# Designing a minibinder against an L7Ae family protein

The target is a ribosomal L7Ae/L30e/S12e/Gadd45 family protein from Candidatus Stercoripulliclostridium.

Target sequence: MKQSIIDLLSADKVIGLRQVNRGIGDDAIRCVLIAADTEERIRRELTALCRSRGVPVRFVPSKEELGKAVGIDVDCATVGILKVRSAVSANGLSTETK

Starting binder: NPAEALLRLAERWAAAFLRIVRQYGSREAVRRFRRRVARYRRRIRRLRAQGRTERAMALIASMLDDIDEMLERVIEARERQQQ

Predicted complex (target, then binder):
């Protein structure tokens, strides 16, 4: 089911290429937002990684607009929308970090 | 006002996407984009004038999702041309 982009922008997320790549590797990302004016090589590589991992990709017109949408004062090339934790996964949130 | 804020976002995104379509897309793609945005704008204005704020916000969200889909197509087409 395809969630609206407005709802995705309001969800918990990680910001920036480094955090997005790490999150994909940790299987923590359910959707990646990419600014359309991101450098083509980066955009292609990230899109290919997402495709290989079954992570949907959505686009925002520019880095400036994505930065504004996530509330930072700088341009943002990409954002990773975090998976919603299940009740089973919830036992890892509190007990593992204390 | 949430509806006004969302509409301003959609107008900025439409303008930003138009710049991309003018740079990478065909003249036909530009005309299609402009017509689609105009249709959204008229429908949103009508709903707001009727006081149907929730319907207007849903249509604005649909406009943003439509822009997302159009971006994907433009990017794919550009990558084919850059081969």
């Amino acid at each position: 089911m395809k969630q609206s982009i407005i709802d995705l922008l309001s969800a918990d997320k990680v910001i920036g290429l480094r955090q997005v790549n790490r999150g994909i590797g940790d299987d923590a990302i359910r959707c990646v937002l990419i600014a359309a004016d991101t450098e083509e090589r980066i955009r292609r590589e990230l899109t290919a990684l997402c495709r290989s991992r079954g992570v949907p990709v959505r686009f925002v017109p520019s880095k400036e607009e994505l930065g504004k949408a996530v509330g930072i004062d700088v341009d943002c090339a990409t954002v990773g929308i975090l998976k919603v934790r299940s009740a089973v996964s919830a036992n890892g949130l509190s007990t593992e970090t204390k | 006002n949430p509806a006004e804020a969302l509409l301003r976002l959609a107008e900025r995104w439409a303008a930003a996407f138009l710049r991309i379509v003018r740079q990478y897309g065909s003249r036909e793609a530009v005309r299609r984009f402009r017509r689609r945005v105009a249709r959204y704008r008229r429908r949103i204005r009508r709903l707001r004038a009727q006081g149907r704020t929730e319907r207007a916000m849903a249509l604005i969200a649909s406009m943003l999702d439509d822009i997302d889909e159009m971006l994907e197509r433009v990017i794919e087409a550009r990558e084919r041309q850059q081969q």

Every structure and binding outcome here comes from computation, and none has been measured.

## 1. Phe17Tyr and Glu79Asp

Q: Binder Phe17 in helix 1 grazes target Pro61, and Glu79 in helix 3 forms a salt bridge with target Arg43. What would you expect from Phe17Tyr with Glu79Asp?

A: Expect stronger binding, so both mutations carry forward. Tyr17 still only grazes the proline, while Asp79 bridges target Arg43 and Arg44. The added bridge may outweigh repulsion from nearby target Glu40, though neither mutation is tested alone.

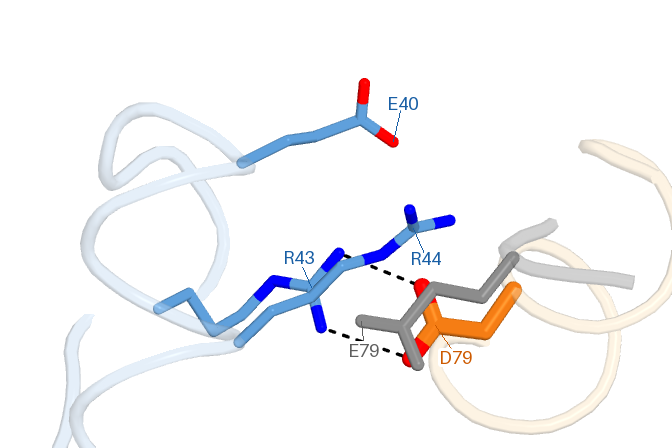
Glu79Asp is shown with the old side chain gray, the new one orange, and target Glu40, Arg43 and Arg44 blue. Dashes in these pictures mark polar contacts in a single prediction; the text goes by what most predictions agree on, which may be fewer bonds.

## 2. Ile75Gln and Asp79Tyr

Q: In binder helix 3, Ile75 rests against target Ala36, Arg43 and Phe59, while Asp79 pairs with target Arg43 and Arg44. Weaker or stronger with Ile75Gln and Asp79Tyr?

A: Weaker, by prediction, so the mutant is dropped. Gln75 keeps only target Phe59, and Tyr79 meets target Thr47 and Arg51 instead. Binder Asp65, Asp68 and Glu72 also lose contacts. Reduced nonpolar packing and charge pairing could both contribute.

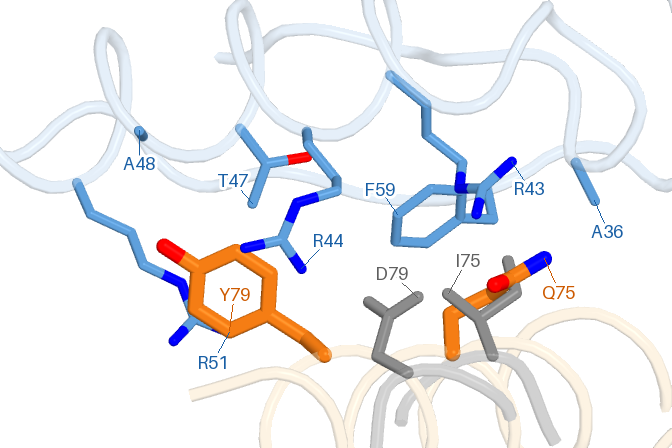
Asp79Tyr and Ile75Gln appear with target Ala36, Arg43, Arg44, Thr47, Arg51 and Phe59.

## 3. Trp13Phe, Asp68Ser and Arg78Trp

Q: Binder Trp13 in helix 1 covers target Ile5, Leu9, Val60, Pro61 and Glu65. In helix 3, Asp68 pairs with target Arg58 and hydrogen-bonds to the target's Phe59 backbone, while Arg78 has no lasting partner. Is Trp13Phe with Asp68Ser and Arg78Trp a gain, a loss or neutral?

A: A predicted gain, making this the best design so far. Phe13 retains target Val60, Pro61 and Glu65. Ser68 loses the salt bridge but keeps the hydrogen bond and meets target Ile5, and Trp78 brushes target Ala36 and Arg43. Smaller residues at 13 and 68 may let the helices settle closer, since binder Leu71 now reaches target Ala36.

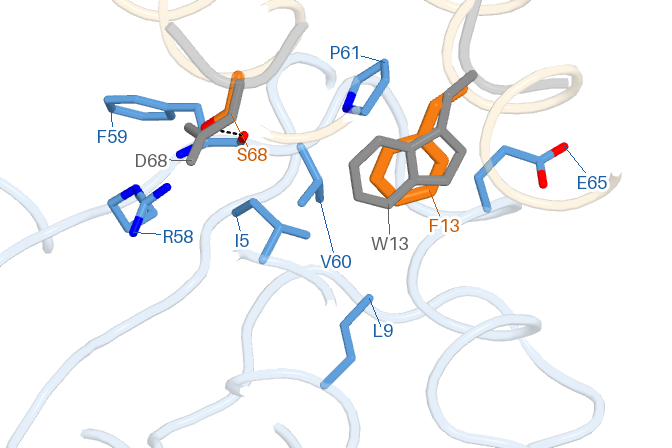
Trp13Phe and Asp68Ser appear with target Ile5, Leu9, Arg58, Phe59, Val60, Pro61 and Glu65.

## 4. Leu6Phe and Ile67Val

Q: Binder Leu6 in helix 1 leans on target Ile6, and Ile67 in helix 3 skims target Pro61. What should Leu6Phe with Ile67Val do?

A: Expect much weaker binding, so neither is kept. Both contacts persist and others form, but binder Ile20 leaves target Pro61. These small shifts do not explain so large a drop.

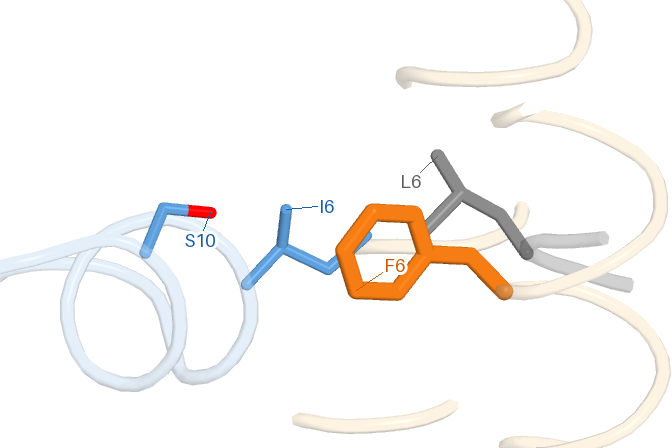
Leu6Phe is drawn beside target Ile6 and Ser10.

## 5. Arg12Tyr, Phe13Glu and Glu69Arg

Q: In binder helix 1, Arg12 bridges target Glu65 near target Lys68, and Phe13 covers target Val60, Pro61 and Glu65. Glu69 in helix 3 has no regular partner. Weaker or stronger with Arg12Tyr, Phe13Glu and Glu69Arg?

A: Far weaker in the prediction, and the mutant is discarded. It cannot be placed reliably, so its contacts are unknown. Plausibly, it suffers from losing a salt bridge and putting a carboxylate on a nonpolar patch beside target Glu65.

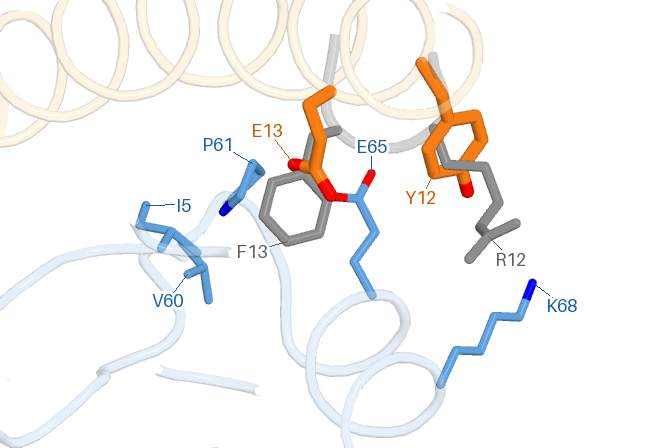
Phe13Glu and Arg12Tyr appear with target Ile5, Val60, Pro61, Glu65 and Lys68.

## 6. Ser68Gln and Asp79His

Q: In binder helix 3, Ser68 touches target Ile5 and the Phe59 backbone, while Asp79 bridges target Arg43 and Arg44. Gain, loss or neutral for Ser68Gln with Asp79His?

A: A large computed loss, so neither carries forward. No dependable bound arrangement emerges. Glutamine may crowd the serine's space, and histidine lacks the negative charge that suits the arginines.

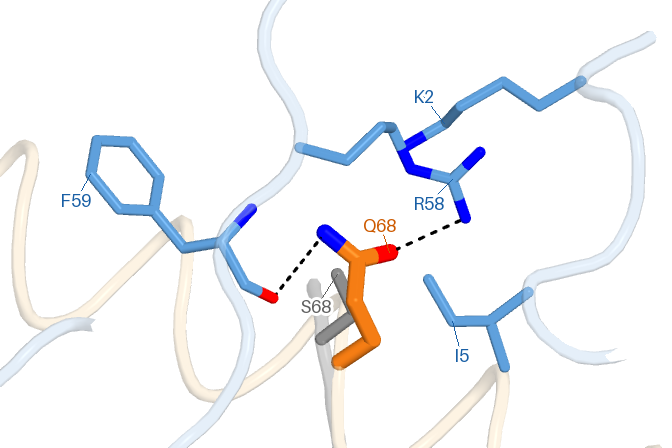
Ser68Gln is shown with target Lys2, Ile5, Arg58 and Phe59.

## 7. Arg12Trp and Asp79Gln

Q: Binder Arg12 pairs with target Glu65, and binder Asp79 with target Arg43 and Arg44. What would you expect from Arg12Trp with Asp79Gln?

A: Expect far weaker binding, leaving the best design so far unchanged. The binder's placement becomes uncertain, perhaps because two separate charge anchors disappear together.

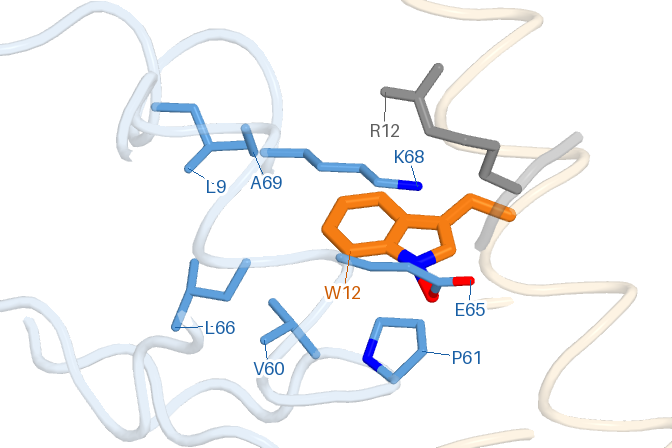
Arg12Trp appears among target Leu9, Val60, Pro61, Glu65 and Lys68.

## 8. Ala16Ile, Glu69Val and Asp79Asn

Q: Binder Ala16 in helix 1 sits against target Pro61, Glu69 lacks a stable contact, and Asp79 engages the target's arginine pair. Weaker or stronger with Ala16Ile, Glu69Val and Asp79Asn?

A: Much weaker as modelled, so all three are dropped. No trustworthy complex results. Asparagine keeps aspartate's shape without its charge, and branched isoleucine may crowd the proline.

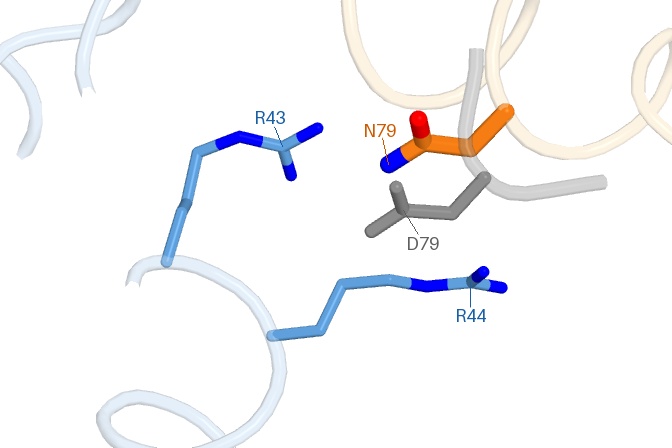
Asp79Asn is shown by target Arg43 and Arg44, with the mutant laid onto the earlier design's pose.

## 9. Leu6Ile, Leu9Val and Asp65Gln

Q: In binder helix 1, Leu6 contacts target Ile6, and Leu9 grazes target Leu9 and Ala69. Asp65 in helix 3 touches target Ser4, hydrogen-bonds to the target's Ile5 backbone and bridges target Arg58. How would you label Leu6Ile with Leu9Val and Asp65Gln: gain, loss or neutral?

A: A large predicted loss, and none is retained. The docking is unreliable. Longer, neutral glutamine probably cannot reproduce aspartate's polar network, though the leucine replacements may also matter.

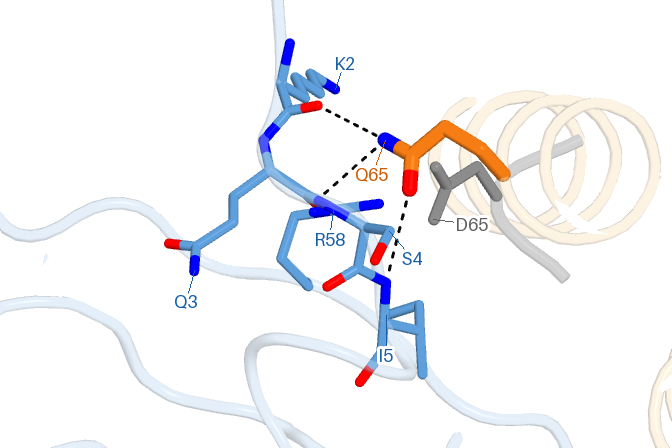
Asp65Gln is drawn with target Lys2, Gln3, Ser4, Ile5 and Arg58.

## 10. Arg12Ser and Asp79Ala

Q: Binder Arg12 and Asp79 bridge target Glu65 and the target's arginine pair, respectively. What should happen with Arg12Ser and Asp79Ala?

A: Expect much weaker binding, so this mutant is set aside. Again there is no reliable placement. Small replacements fare like the larger ones in mutant 7, suggesting that lost charge matters more than size.

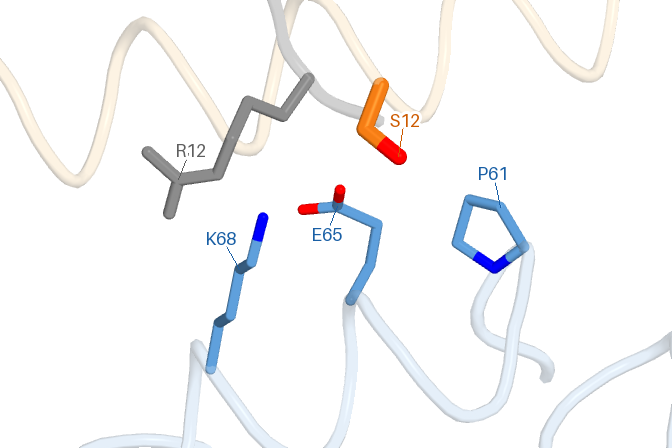
Arg12Ser appears beside target Pro61, Glu65 and Lys68.

## 11. Leu71Met and Gln82Asn

Q: In binder helix 3, Leu71 nestles among target Ala36, Phe59, Val60 and Pro61, while Gln82 brushes target Glu40 and Arg44. Weaker or stronger with Leu71Met and Gln82Asn?

A: Far weaker, as computed, so neither stays. Met71 keeps only target Ala36 and Phe59, and Asn82 grazes target Arg44. Binder Tyr17 replaces Ile20 against target Pro61. Flexible methionine may fit this site less snugly than leucine.

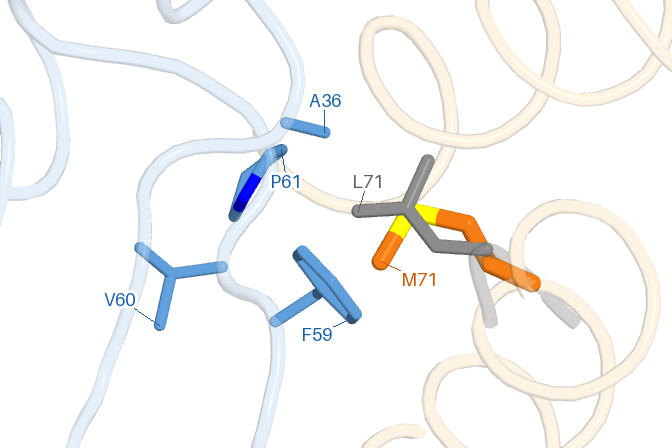
Leu71Met is shown with target Ala36, Phe59, Val60 and Pro61.

## 12. Glu69Asp, Leu71Phe and Gln83Arg

Q: Binder Glu69 has no fixed partner, Leu71 fills that same nonpolar site, and terminal Gln83 skims target Arg44. Gain, loss or neutral for Glu69Asp, Leu71Phe and Gln83Arg?

A: A large modelled loss, so the best design so far stands. Asp69 gains salt bridges to target Lys2 and Arg58, Phe71 touches only target Ala36 and Phe59, and Arg83 makes no lasting contact. The bulky ring may cost more than the new bridges repay.

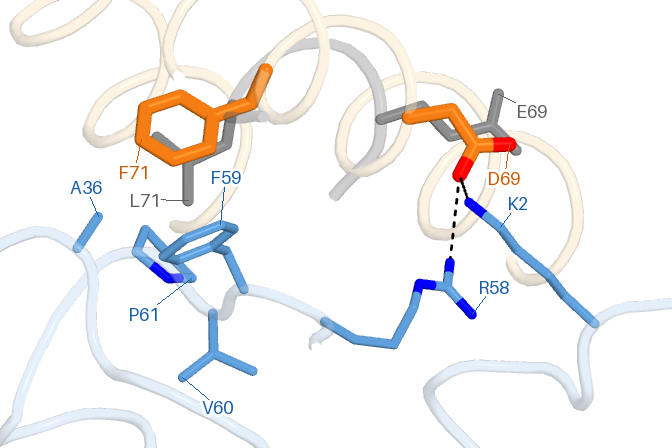
Leu71Phe and Glu69Asp appear with target Lys2, Ala36, Arg58, Phe59, Val60 and Pro61.

## 13. Leu6Met, Tyr17Phe and Glu72Ile

Q: Binder Leu6 meets target Ile6, Tyr17 grazes target Pro61, and Glu72 in helix 3 lies against target Phe59. What would you expect from Leu6Met, Tyr17Phe and Glu72Ile?

A: Expect far weaker binding, and none is kept. All three positions retain their partners, and only binder Ala61 loses its contact with target Ile6. The contacts leave this result unexplained.

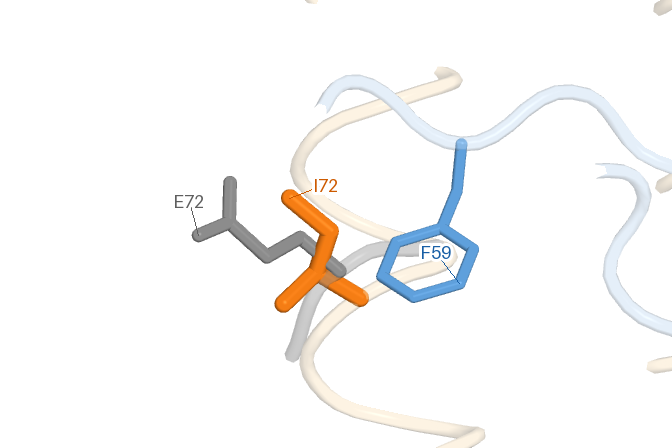
Glu72Ile is drawn beside target Phe59.

## 14. Leu9Ser, Glu69Met and Leu71Thr

Q: Binder Leu9 lightly contacts target Leu9 and Ala69, Glu69 is unpaired, and Leu71 meets target Ala36, Phe59, Val60 and Pro61. Weaker or stronger with Leu9Ser, Glu69Met and Leu71Thr?

A: Much weaker, by prediction, so the mutant is dropped. None of the new residues holds a target contact. Binder Ser68 loses target Ile5 and the Phe59 backbone, although binder Tyr17 picks up that backbone. Threonine is probably too short and polar to replace Leu71.

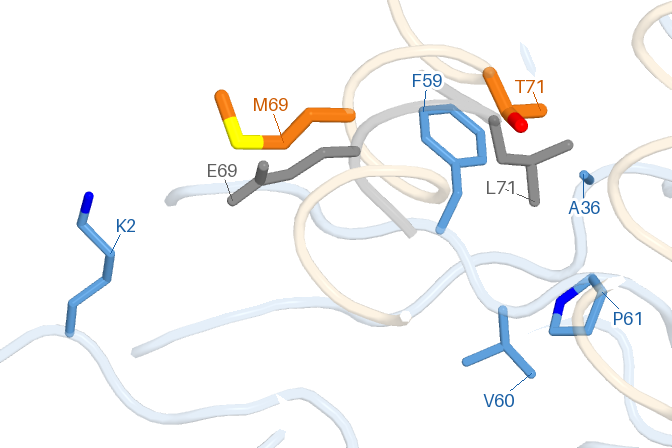
Leu71Thr and Glu69Met appear with target Lys2, Ala36, Phe59, Val60 and Pro61.

## 15. Ala16Gly and Glu28Arg

Q: Binder Ala16 rests on target Pro61, while Glu28 in helix 2 has no persistent target contact. Is Ala16Gly with Glu28Arg a gain, a loss or neutral?

A: A predicted gain, and both carry forward. Gly16 just brushes the proline, and Arg28 finds no target partner. Binder Phe13 reaches target Leu9, and Tyr17 lies against target Phe59 and hydrogen-bonds to its backbone, while binder Ile20, Ala61 and Ser68 each lose a contact. Removing the methyl group may let helix 1 reseat, though Arg28 could also contribute.

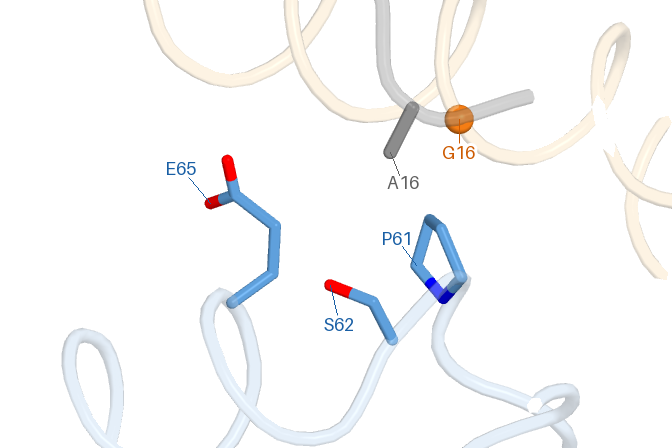
Ala16Gly is shown with target Pro61, Ser62 and Glu65.

## 16. Leu64Val, Glu72Gln and Ile75Leu

Q: In binder helix 3, Leu64 touches target Ile6, Glu72 target Phe59, and Ile75 target Arg43 and Phe59. What would you expect from Leu64Val, Glu72Gln and Ile75Leu?

A: Expect stronger binding, so all three are kept. Val64 shifts to target Ile5, Gln72 and Leu75 retain their partners, and binder Ser68 hydrogen-bonds to the target's Phe59 backbone. Together they may refine the fit of helix 3.

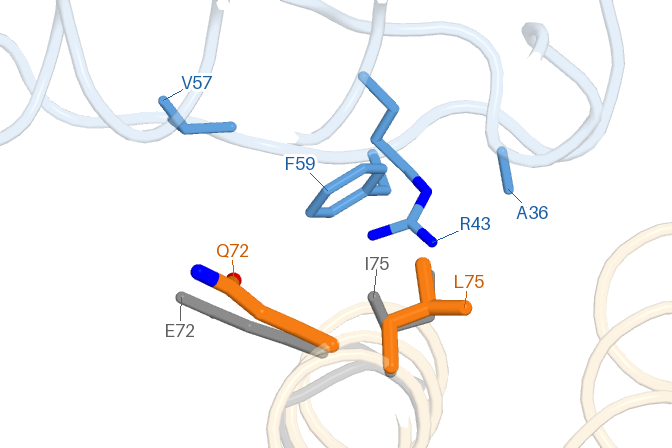
Ile75Leu and Glu72Gln appear with target Ala36, Arg43, Val57 and Phe59.

## What this target wants

Mutant 16 is the best overall, predicted to bind far better than the starting design.

Final binder: NPAEALLRLAERFAAGYLRIVRQYGSRRAVRRFRRRVARYRRRIRRLRAQGRTERAMALIASMVDDISEMLQRVLEAWDRQQQ

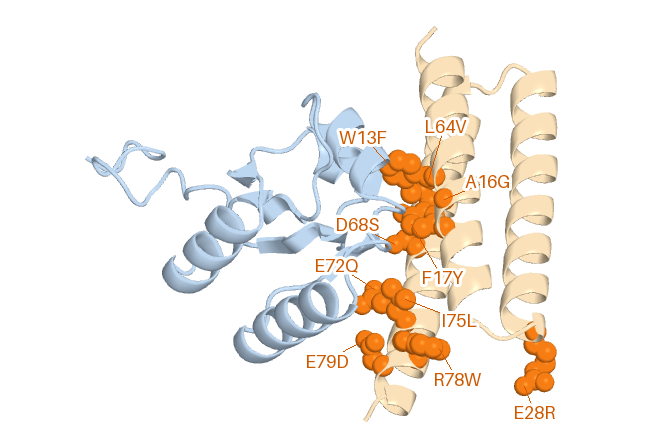
The whole final complex shows the target in pale blue, the binder in pale orange, and side chains that differ from the start as orange spheres.

Because mutations always come in groups, preferences at single positions are inferences. The predictions favor a nonpolar center over target Ala36, Phe59, Val60 and Pro61, built from binder Phe13, Tyr17, Ile20, Leu71 and Leu75, with a tiny residue at 16. Aliphatic binder Leu6 and Val64 cover target Ile6 and Ile5. The hydroxyls of binder Tyr17 and Ser68 suit the target's Phe59 backbone, and binder Tyr24 hydrogen-bonds to target Glu40.

Around that center, they favor complementary charges: binder Arg12 for target Glu65, Asp65 for target Arg58, Glu69 for target Lys2, and Asp79 for target Arg43 and Arg44. They disfavor mutants that neutralize binder positions 12, 65 or 79, put a charge at 13 or a polar residue at 75, enlarge 16 or 68, or replace Leu71, even with another nonpolar side chain.